Interviewer: The surface this nanobody covers is mostly beta strand, on a rhodanese-related sulfurtransferase from the Burkholderia cepacia complex.

The target is: MTDPLTALQRWYASRCNGVWEHAHGIEIANIDNPGWRVKIDGASDGKPLDLHVERDEMDWISIRATDTAFAGYGGPGNLPELLALAADWIKEA

The starting binder is: QVQLQESGGGLVQPGGSLRLSCAASGFTFSSYSMYWVRQAPEKGLEWVSTISNNGNLAYYKDSVKGRFTVSRDNAKNTLYLQMNSLKPEDAAQYYCAKNTDTHPYFPVESLSRGQGTQVTVSS

Computed backbone of the complex, before any changes:
């Protein structure tokens, strides 16, 4: 079973061709809410997704994905959950 | 012009079941995740369940897992909550709510919601 981080890394590496990676890829950063942002650009066959779950002020996720891009946000402890959802999303791309 | 109308509440004994419905109009229902939230007297709003726009992902508050099932019928613009094995602590006004278009974070208190339907559990 491939963990989400390894799956995301493999996907990124498989898309690199000397041109694509200059404008596309994966970004993981903190946000001032506080929390995390996980963004993916440059996929081609992703399933559109709209999802929001708020368990607590500090335990939440919010995802908007199209067929080509994933934008996920969450609270300070939600990075593993965001990465798992992102990895699931790219499996179909 | 978002409109959400909950129904299906009532009085049941502990261990009983109810099925709540939420009729939605005024927006493209299949594009939004939907929520069930509830409020007991003198309590704040409490998140109960979320279902993704396409119905493929469902999440539950720990205290209702295994007893409640959220579902949606996008052809009918309707959200459902099947509540089994009801407990006195489940008694509350239940609301459906829609995800927002804009902000990446928002508390459940800021969601658009309907008028609610009352669930009462008594022996």
């Amino acid at each position: 079973m491939t963990d989400p981080l390894t799956a995301l890394q493999r996907w990124y590496a498989s898309r690199c061709n000397g041109v694509w990676e200059h404008a596309h890829g994966i970004e993981i950063a903190n946000i001032d809410n506080p929390g995390w942002r996980v963004k993916i650009d440059g996929a081609s066959d992703g399933k559109p997704l709209d999802l929001h779950v708020e368990r607590d002020e500090m335990d939440w996720i919010s995802i908007r994905a199209t067929d080509t891009a994933f934008a996920g946000y969450g609270g300070p402890g939600n990075l593993p959950e965001l990465l798992a959802l992102a990895a699931d999303w790219i499996k179909e791309a | 012009q978002v409109q959400l109308q909950e129904s299906g509440g009532g009085l049941v004994q502990p261990g009983g079941s109810l099925r709540l419905s939420c009729a939605a109009s005024g927006f493209t229902f299949s594009s939004y995740s939907m929520y069930w939230v509830r409020q007991a007297p003198e309590k704040g709003l409490e998140w109960v369940s979320t279902i993704s726009n396409n119905g493929n992902l469902a999440y539950y508050k720990d205290s209702v897992k295994g007893r409640f099932t959220v579902s949606r019928d996008n052809a009918k613009n309707t959200l459902y909550l099947q509540m089994n094995s009801l407990k006195p602590e489940d008694a509350a006004q239940y609301y459906c709510a829609k995800n927002t278009d804009t902000h990446p974070y928002f508390p459940v208190e800021s969601l658009s919601r309907g008028q609610g339907t009352q669930v009462t559990v008594s022996s």

How do they meet?

Designer: The binder lies along target residues Leu49 to Arg55, where hydrophobic and polar side chains alternate, and its CDR3 loop reaches across to target Ser62, Arg64 and Tyr73. Numbering is sequential along each chain. The structures, and every verdict on binding, are computed rather than measured.

Interviewer: What does the binder substitution N53H do?

Designer: It is predicted to impair binding severely. Binder Asn53, in CDR2, rests against target Leu49 and Asp50 and hydrogen-bonds to the latter's backbone. With histidine the binder cannot be placed reliably, perhaps because the ring does not fit that arrangement.

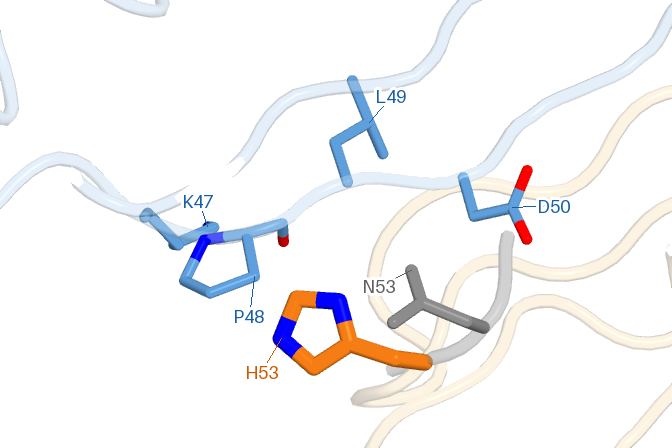
N53H is shown near target Leu49 and Asp50, with the old side chain gray, the new one orange and the target blue. In every panel, a dashed line is a polar contact in that particular model; some don't hold up in repeat predictions, and the text doesn't count them.

Interviewer: And N99S+T100R+Y105F?

Designer: Predicted affinity is lower. Originally, binder Asn99 hydrogen-bonds to target Asp50, the Thr100 backbone to target Arg64, and Tyr105 lies against target Asn33 and Trp60. This candidate has no dependable structure, and the three effects cannot be separated.

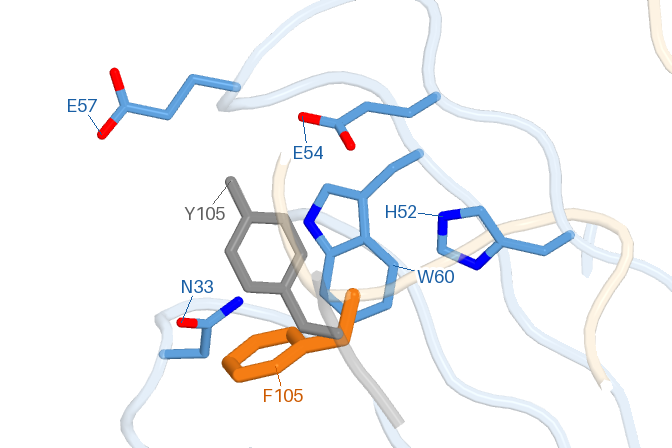
Y105F is laid onto the earlier pose, near target Asn33 and Trp60.

Interviewer: What about N54I+Y59V+Y105L?

Designer: That is expected to be a much weaker binder, with an uncertain pose. Binder Asn54 only grazes target Pro48, but Tyr59 covers target Leu51 and Val53. Removing both that ring and Tyr105's plausibly costs packing.

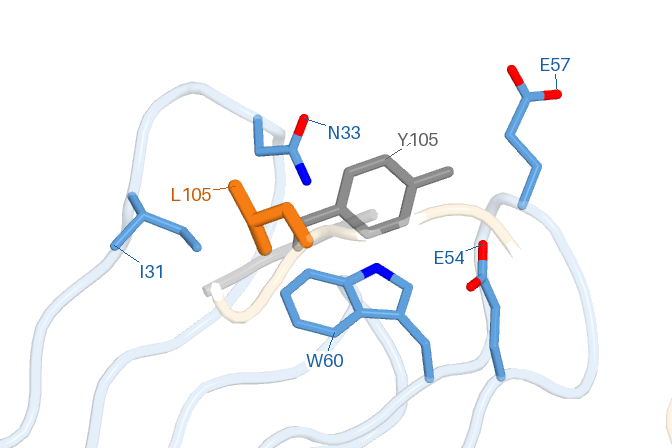
Y105L appears with target Ile31, Asn33 and Trp60.

Interviewer: How does S33A fare?

Designer: Predicted affinity is about unchanged, so the starting design remains the running best. Alanine gives up serine's side-chain hydrogen bonds to target Asp50 and His52, but keeps the backbone bond to Asp50 and contact with Asp50 and Leu51. The hydroxyl seems dispensable.

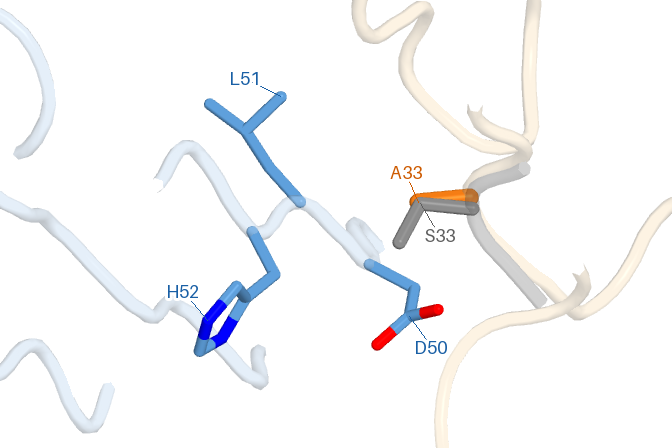
S33A is shown beside target Asp50, Leu51 and His52.

Interviewer: And D101P, in CDR3?

Designer: It is predicted to improve binding, and becomes the running best. The contacts do not explain why: backbone bonds from binder positions 100 and 101 to target Arg64 disappear, as does Asn99's bond to target Asp50. Proline may stiffen the loop in a useful shape.

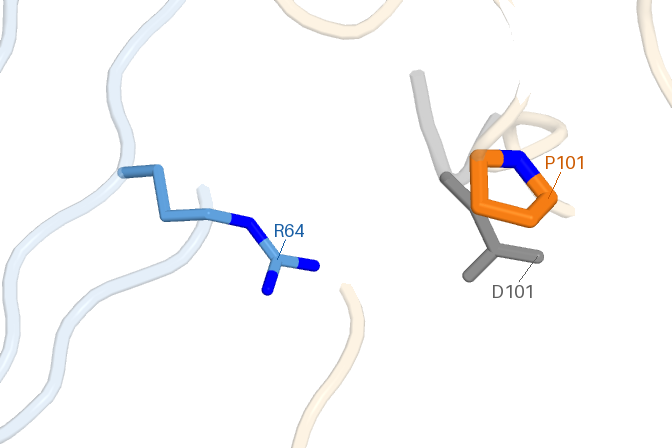
D101P is shown with target Arg64.

Interviewer: With Pro101 in place, what does Y105F do?

Designer: The candidate is far less likely to bind, by the model. Binder Tyr105 sits against target Tyr73 in the running best, while phenylalanine leaves the pose unresolved. Only a hydroxyl is removed, so it appears to matter, although no specific hydrogen bond accounts for this.

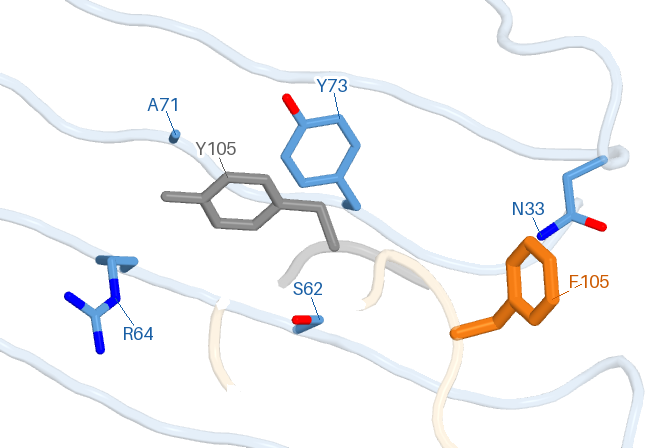
Y105F is overlaid on the earlier pose, near target Asn33, Ser62 and Tyr73.

Interviewer: What happens with Y35I+S110Y?

Designer: Predicted affinity is higher, and both join the running best. Binder Ile35 still touches target His52, though tyrosine's bond to that residue's backbone is gone. Position 110 makes no lasting contact before or after, and binder Val108 gains contact with target Glu54. This pair alone cannot show which substitution helps.

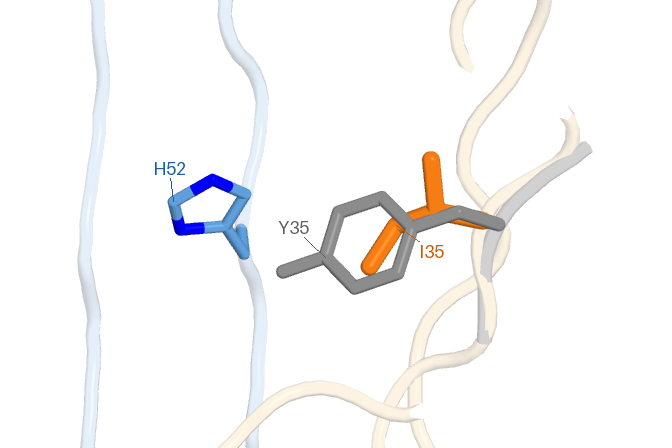
Y35I is shown beside target His52.

Interviewer: And N53D+Y105F?

Designer: Predicted affinity is far lower, with no trustworthy pose. Binder Tyr105, here against target Asn33, loses its hydroxyl again. Aspartate at 53 also puts a negative charge where asparagine bonds to target Asp50. Repulsion is plausible, but Y105F could explain the loss by itself.

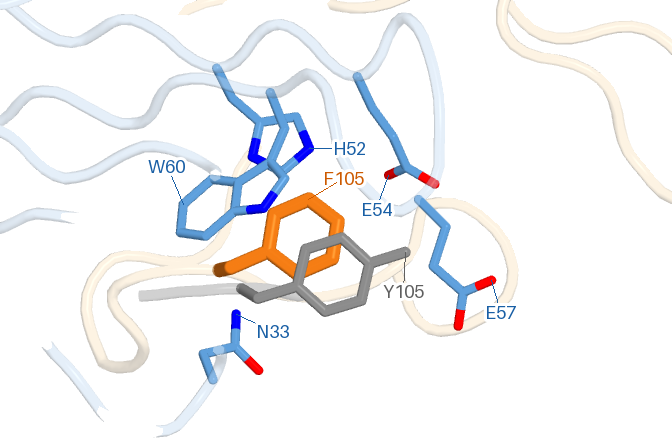
Y105F appears with target Asn33, Glu54 and Trp60.

Interviewer: What of S31D+T100D+P107R?

Designer: This is expected to be a much stronger binder, and becomes the running best. Binder Pro107 only brushes target Glu54, whereas arginine lies against both Glu54 and Glu57, where its positive charge should be welcome. Binder position 31 trades a faint contact with target Asp50 for a backbone bond to target Arg64, and position 100 still has no steady partner. Target Asp50 gains contact with binder Pro101 and loses a bond from Ser33. Arginine is an appealing explanation, but is not isolated.

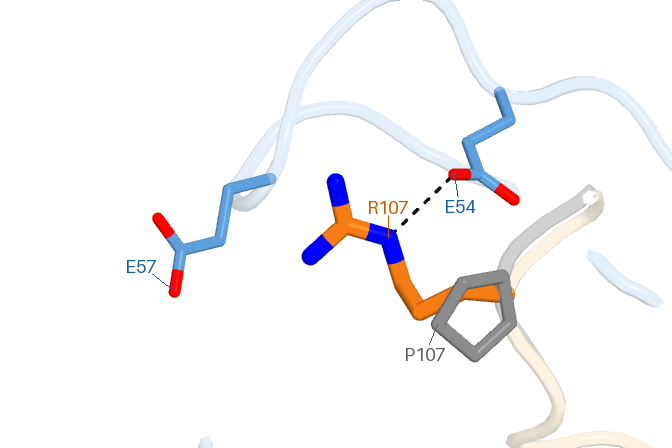
P107R is shown with target Glu54 and Glu57.

Interviewer: How about Y59R+V108M?

Designer: The pair is predicted to impair binding greatly. Binder Met108 keeps valine's contacts with target Glu54. Binder Arg59 forms a salt bridge with target Glu81, but loses target Leu51 and approaches the positive target Arg55. Lost packing and repulsion may outweigh the bridge.

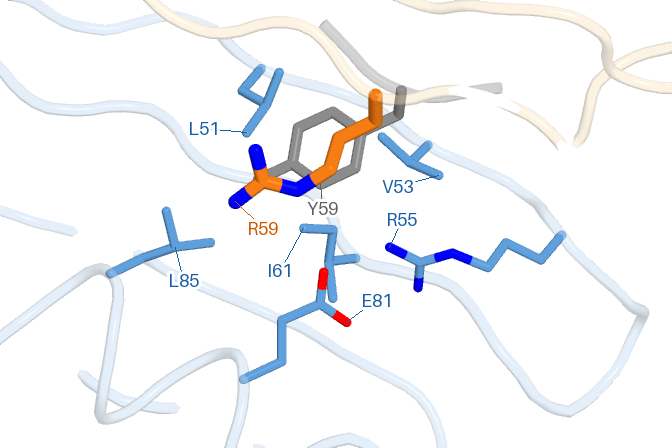
Y59R is shown among target Leu51, Val53, Arg55 and Glu81.

Interviewer: And I35Y+F106Q+E109Q?

Designer: By the model, it is much less likely to bind. Binder Phe106's backbone bond to target His52 gives way to glancing contacts, suggesting a shifted loop. Binder position 35 still meets His52, and 109 has no steady contact either way. The blame cannot be divided here.

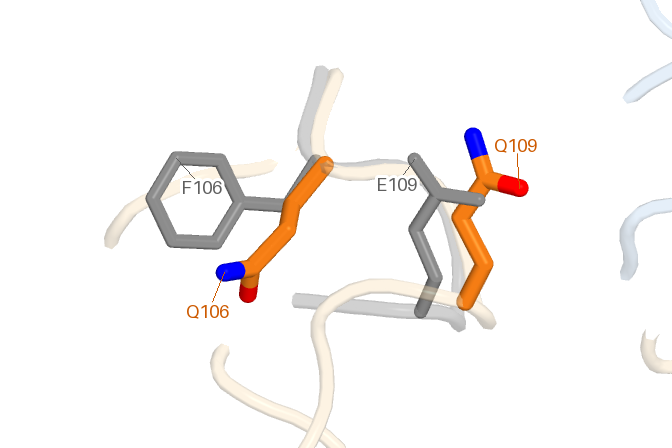
F106Q and E109Q are shown, with no target residue close enough to draw.

Interviewer: What does S33H+R107N do?

Designer: Predicted affinity falls sharply, and the binder's placement is unclear. Histidine may crowd target Asp50 and Leu51, where serine and alanine both fit, while asparagine removes the positive charge beside target Glu54 and Glu57. Either could be responsible.

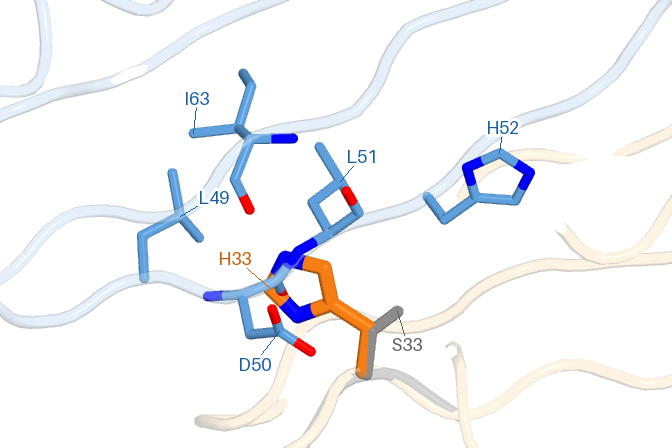
S33H is laid onto the earlier pose, beside target Asp50, Leu51 and His52.

Interviewer: And D31S+I35Y+D100T?

Designer: These reversions are expected to give a far weaker binder, even with Arg107 retained. Backbone bonds from binder position 31 to target Arg64 and from Pro104 to target Ser62 vanish. Binder Tyr35 still touches target His52, and position 100 remains without a partner.

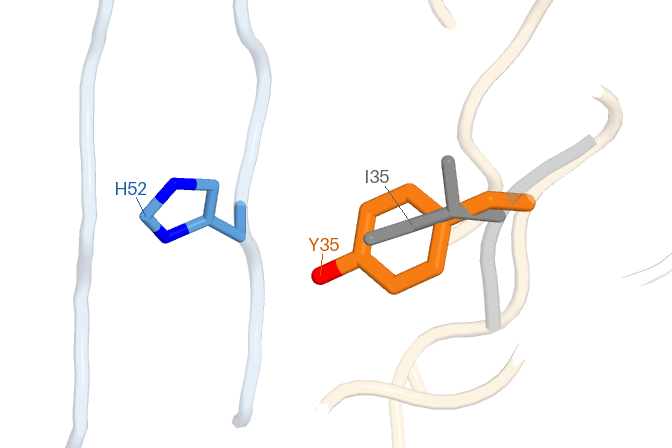
I35Y appears beside target His52.

Interviewer: What about I35Y alone?

Designer: It is predicted to impair binding severely. Isoleucine rests against target His52, whereas tyrosine yields no reliable pose. This could account for both combinations containing I35Y. Since earlier designs accommodate tyrosine, the size of the penalty may depend on the surrounding substitutions.

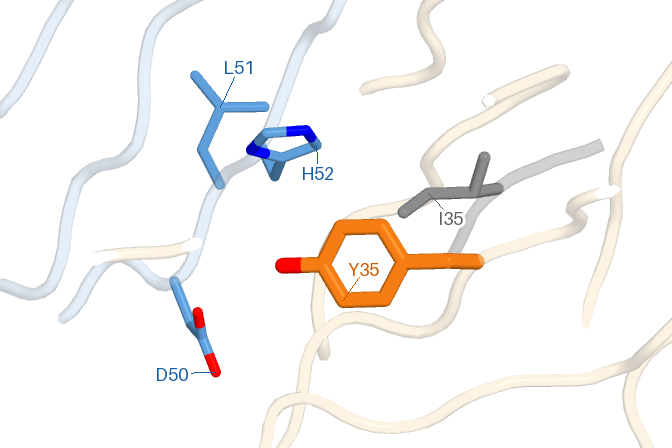
I35Y is shown with target Asp50, Leu51 and His52.

Interviewer: How does P104Y fare?

Designer: Predicted affinity is lower. Tyrosine keeps proline's contacts with target Ser62 and Tyr73 and adds target Ile31 and Trp60. However, binder Tyr105 loses its hold on Ile31 and Tyr73, so the neighboring rings may compete for one surface.

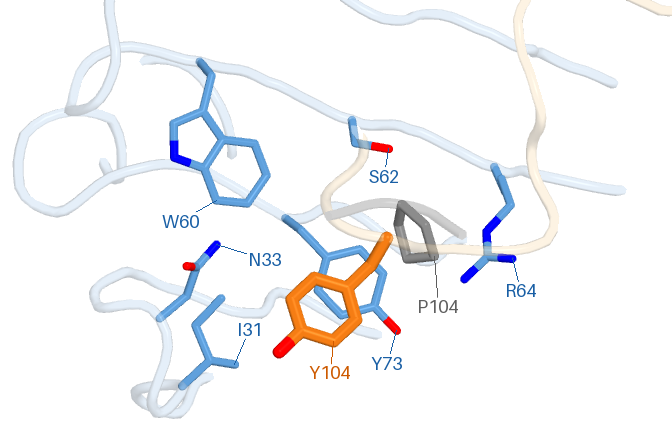
P104Y is shown among target Ile31, Trp60, Ser62 and Tyr73.

Interviewer: And D31Y?

Designer: Predicted binding holds about level, and Asp31 stays in the running best. Both residues bond to target Arg64 through their backbone, which probably explains the tolerance.

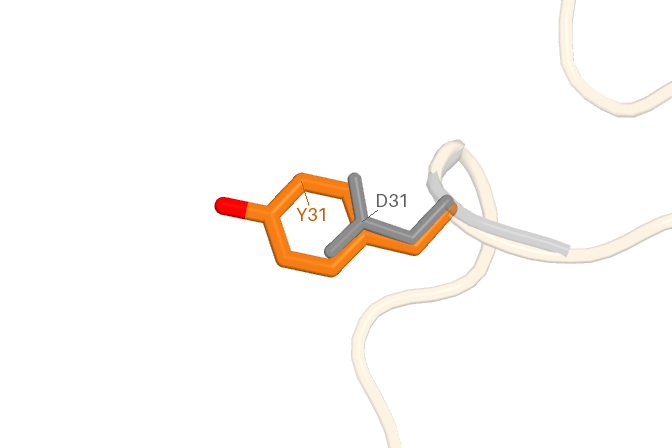
D31Y is shown, with no target residue near enough to draw.

Interviewer: What happens with N99L+Y105A+F106V?

Designer: The model makes it much less likely to bind. Binder Leu99 still touches target His52 but cannot make asparagine's bond to target Asp50. Ala105 keeps target Tyr73 and makes a backbone bond to target Asn33, but loses target Ile31. Binder positions 106 and 108 lose their backbone bonds to target His52 and Glu54, suggesting that CDR3 loosens broadly.

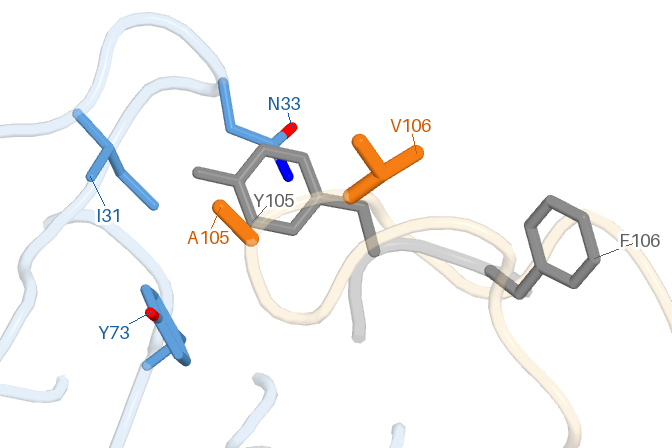
Y105A and F106V appear near target Ile31, Asn33 and Tyr73, with the old binder laid onto the new pose.

Interviewer: Which design is best overall?

Designer: The one carrying S31D+Y35I+T100D+D101P+P107R+S110Y. Its predicted affinity is far higher than the starting design's, and its interface is confidently modelled.

Its sequence is: QVQLQESGGGLVQPGGSLRLSCAASGFTFSDYSMIWVRQAPEKGLEWVSTISNNGNLAYYKDSVKGRFTVSRDNAKNTLYLQMNSLKPEDAAQYYCAKNDPTHPYFRVEYLSRGQGTQVTVSS

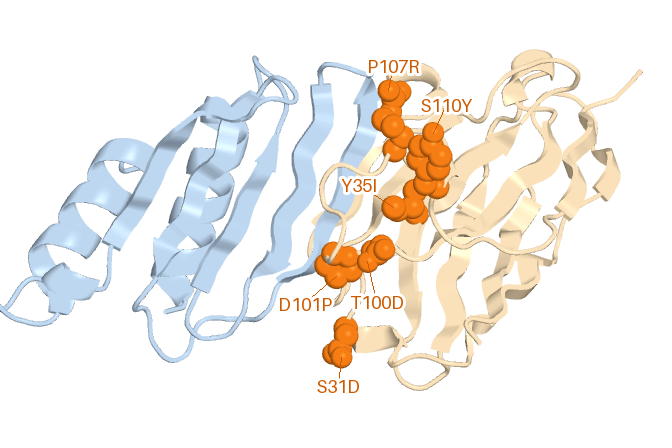
The whole final complex shows the target in pale blue and the binder in pale orange, with side chains that differ from the start as orange spheres.

Interviewer: So what does this target want from a binder?

Designer: Along the target strand, the predictions favor asparagine at binder positions 53 and 99 for bonding to Asp50, a small residue at 33, isoleucine over tyrosine at 35, and tyrosine at 59 covering target Leu51 and Val53. Binder Trp47 and Thr50 also line this strand, but are never varied.

In CDR3 they favor prolines at 101 and 104, tyrosine with its hydroxyl at 105, phenylalanine at 106, and arginine at 107 facing target Glu54 and Glu57. The evidence for 59, 99, 106 and 107, and against bulk at 33, comes only from combined substitutions. Binder position 31 accepts aspartate or tyrosine. The predictions disfavor histidine at 53, a second tyrosine at 104, and trading hydrophobic cover for a salt bridge beside a like charge.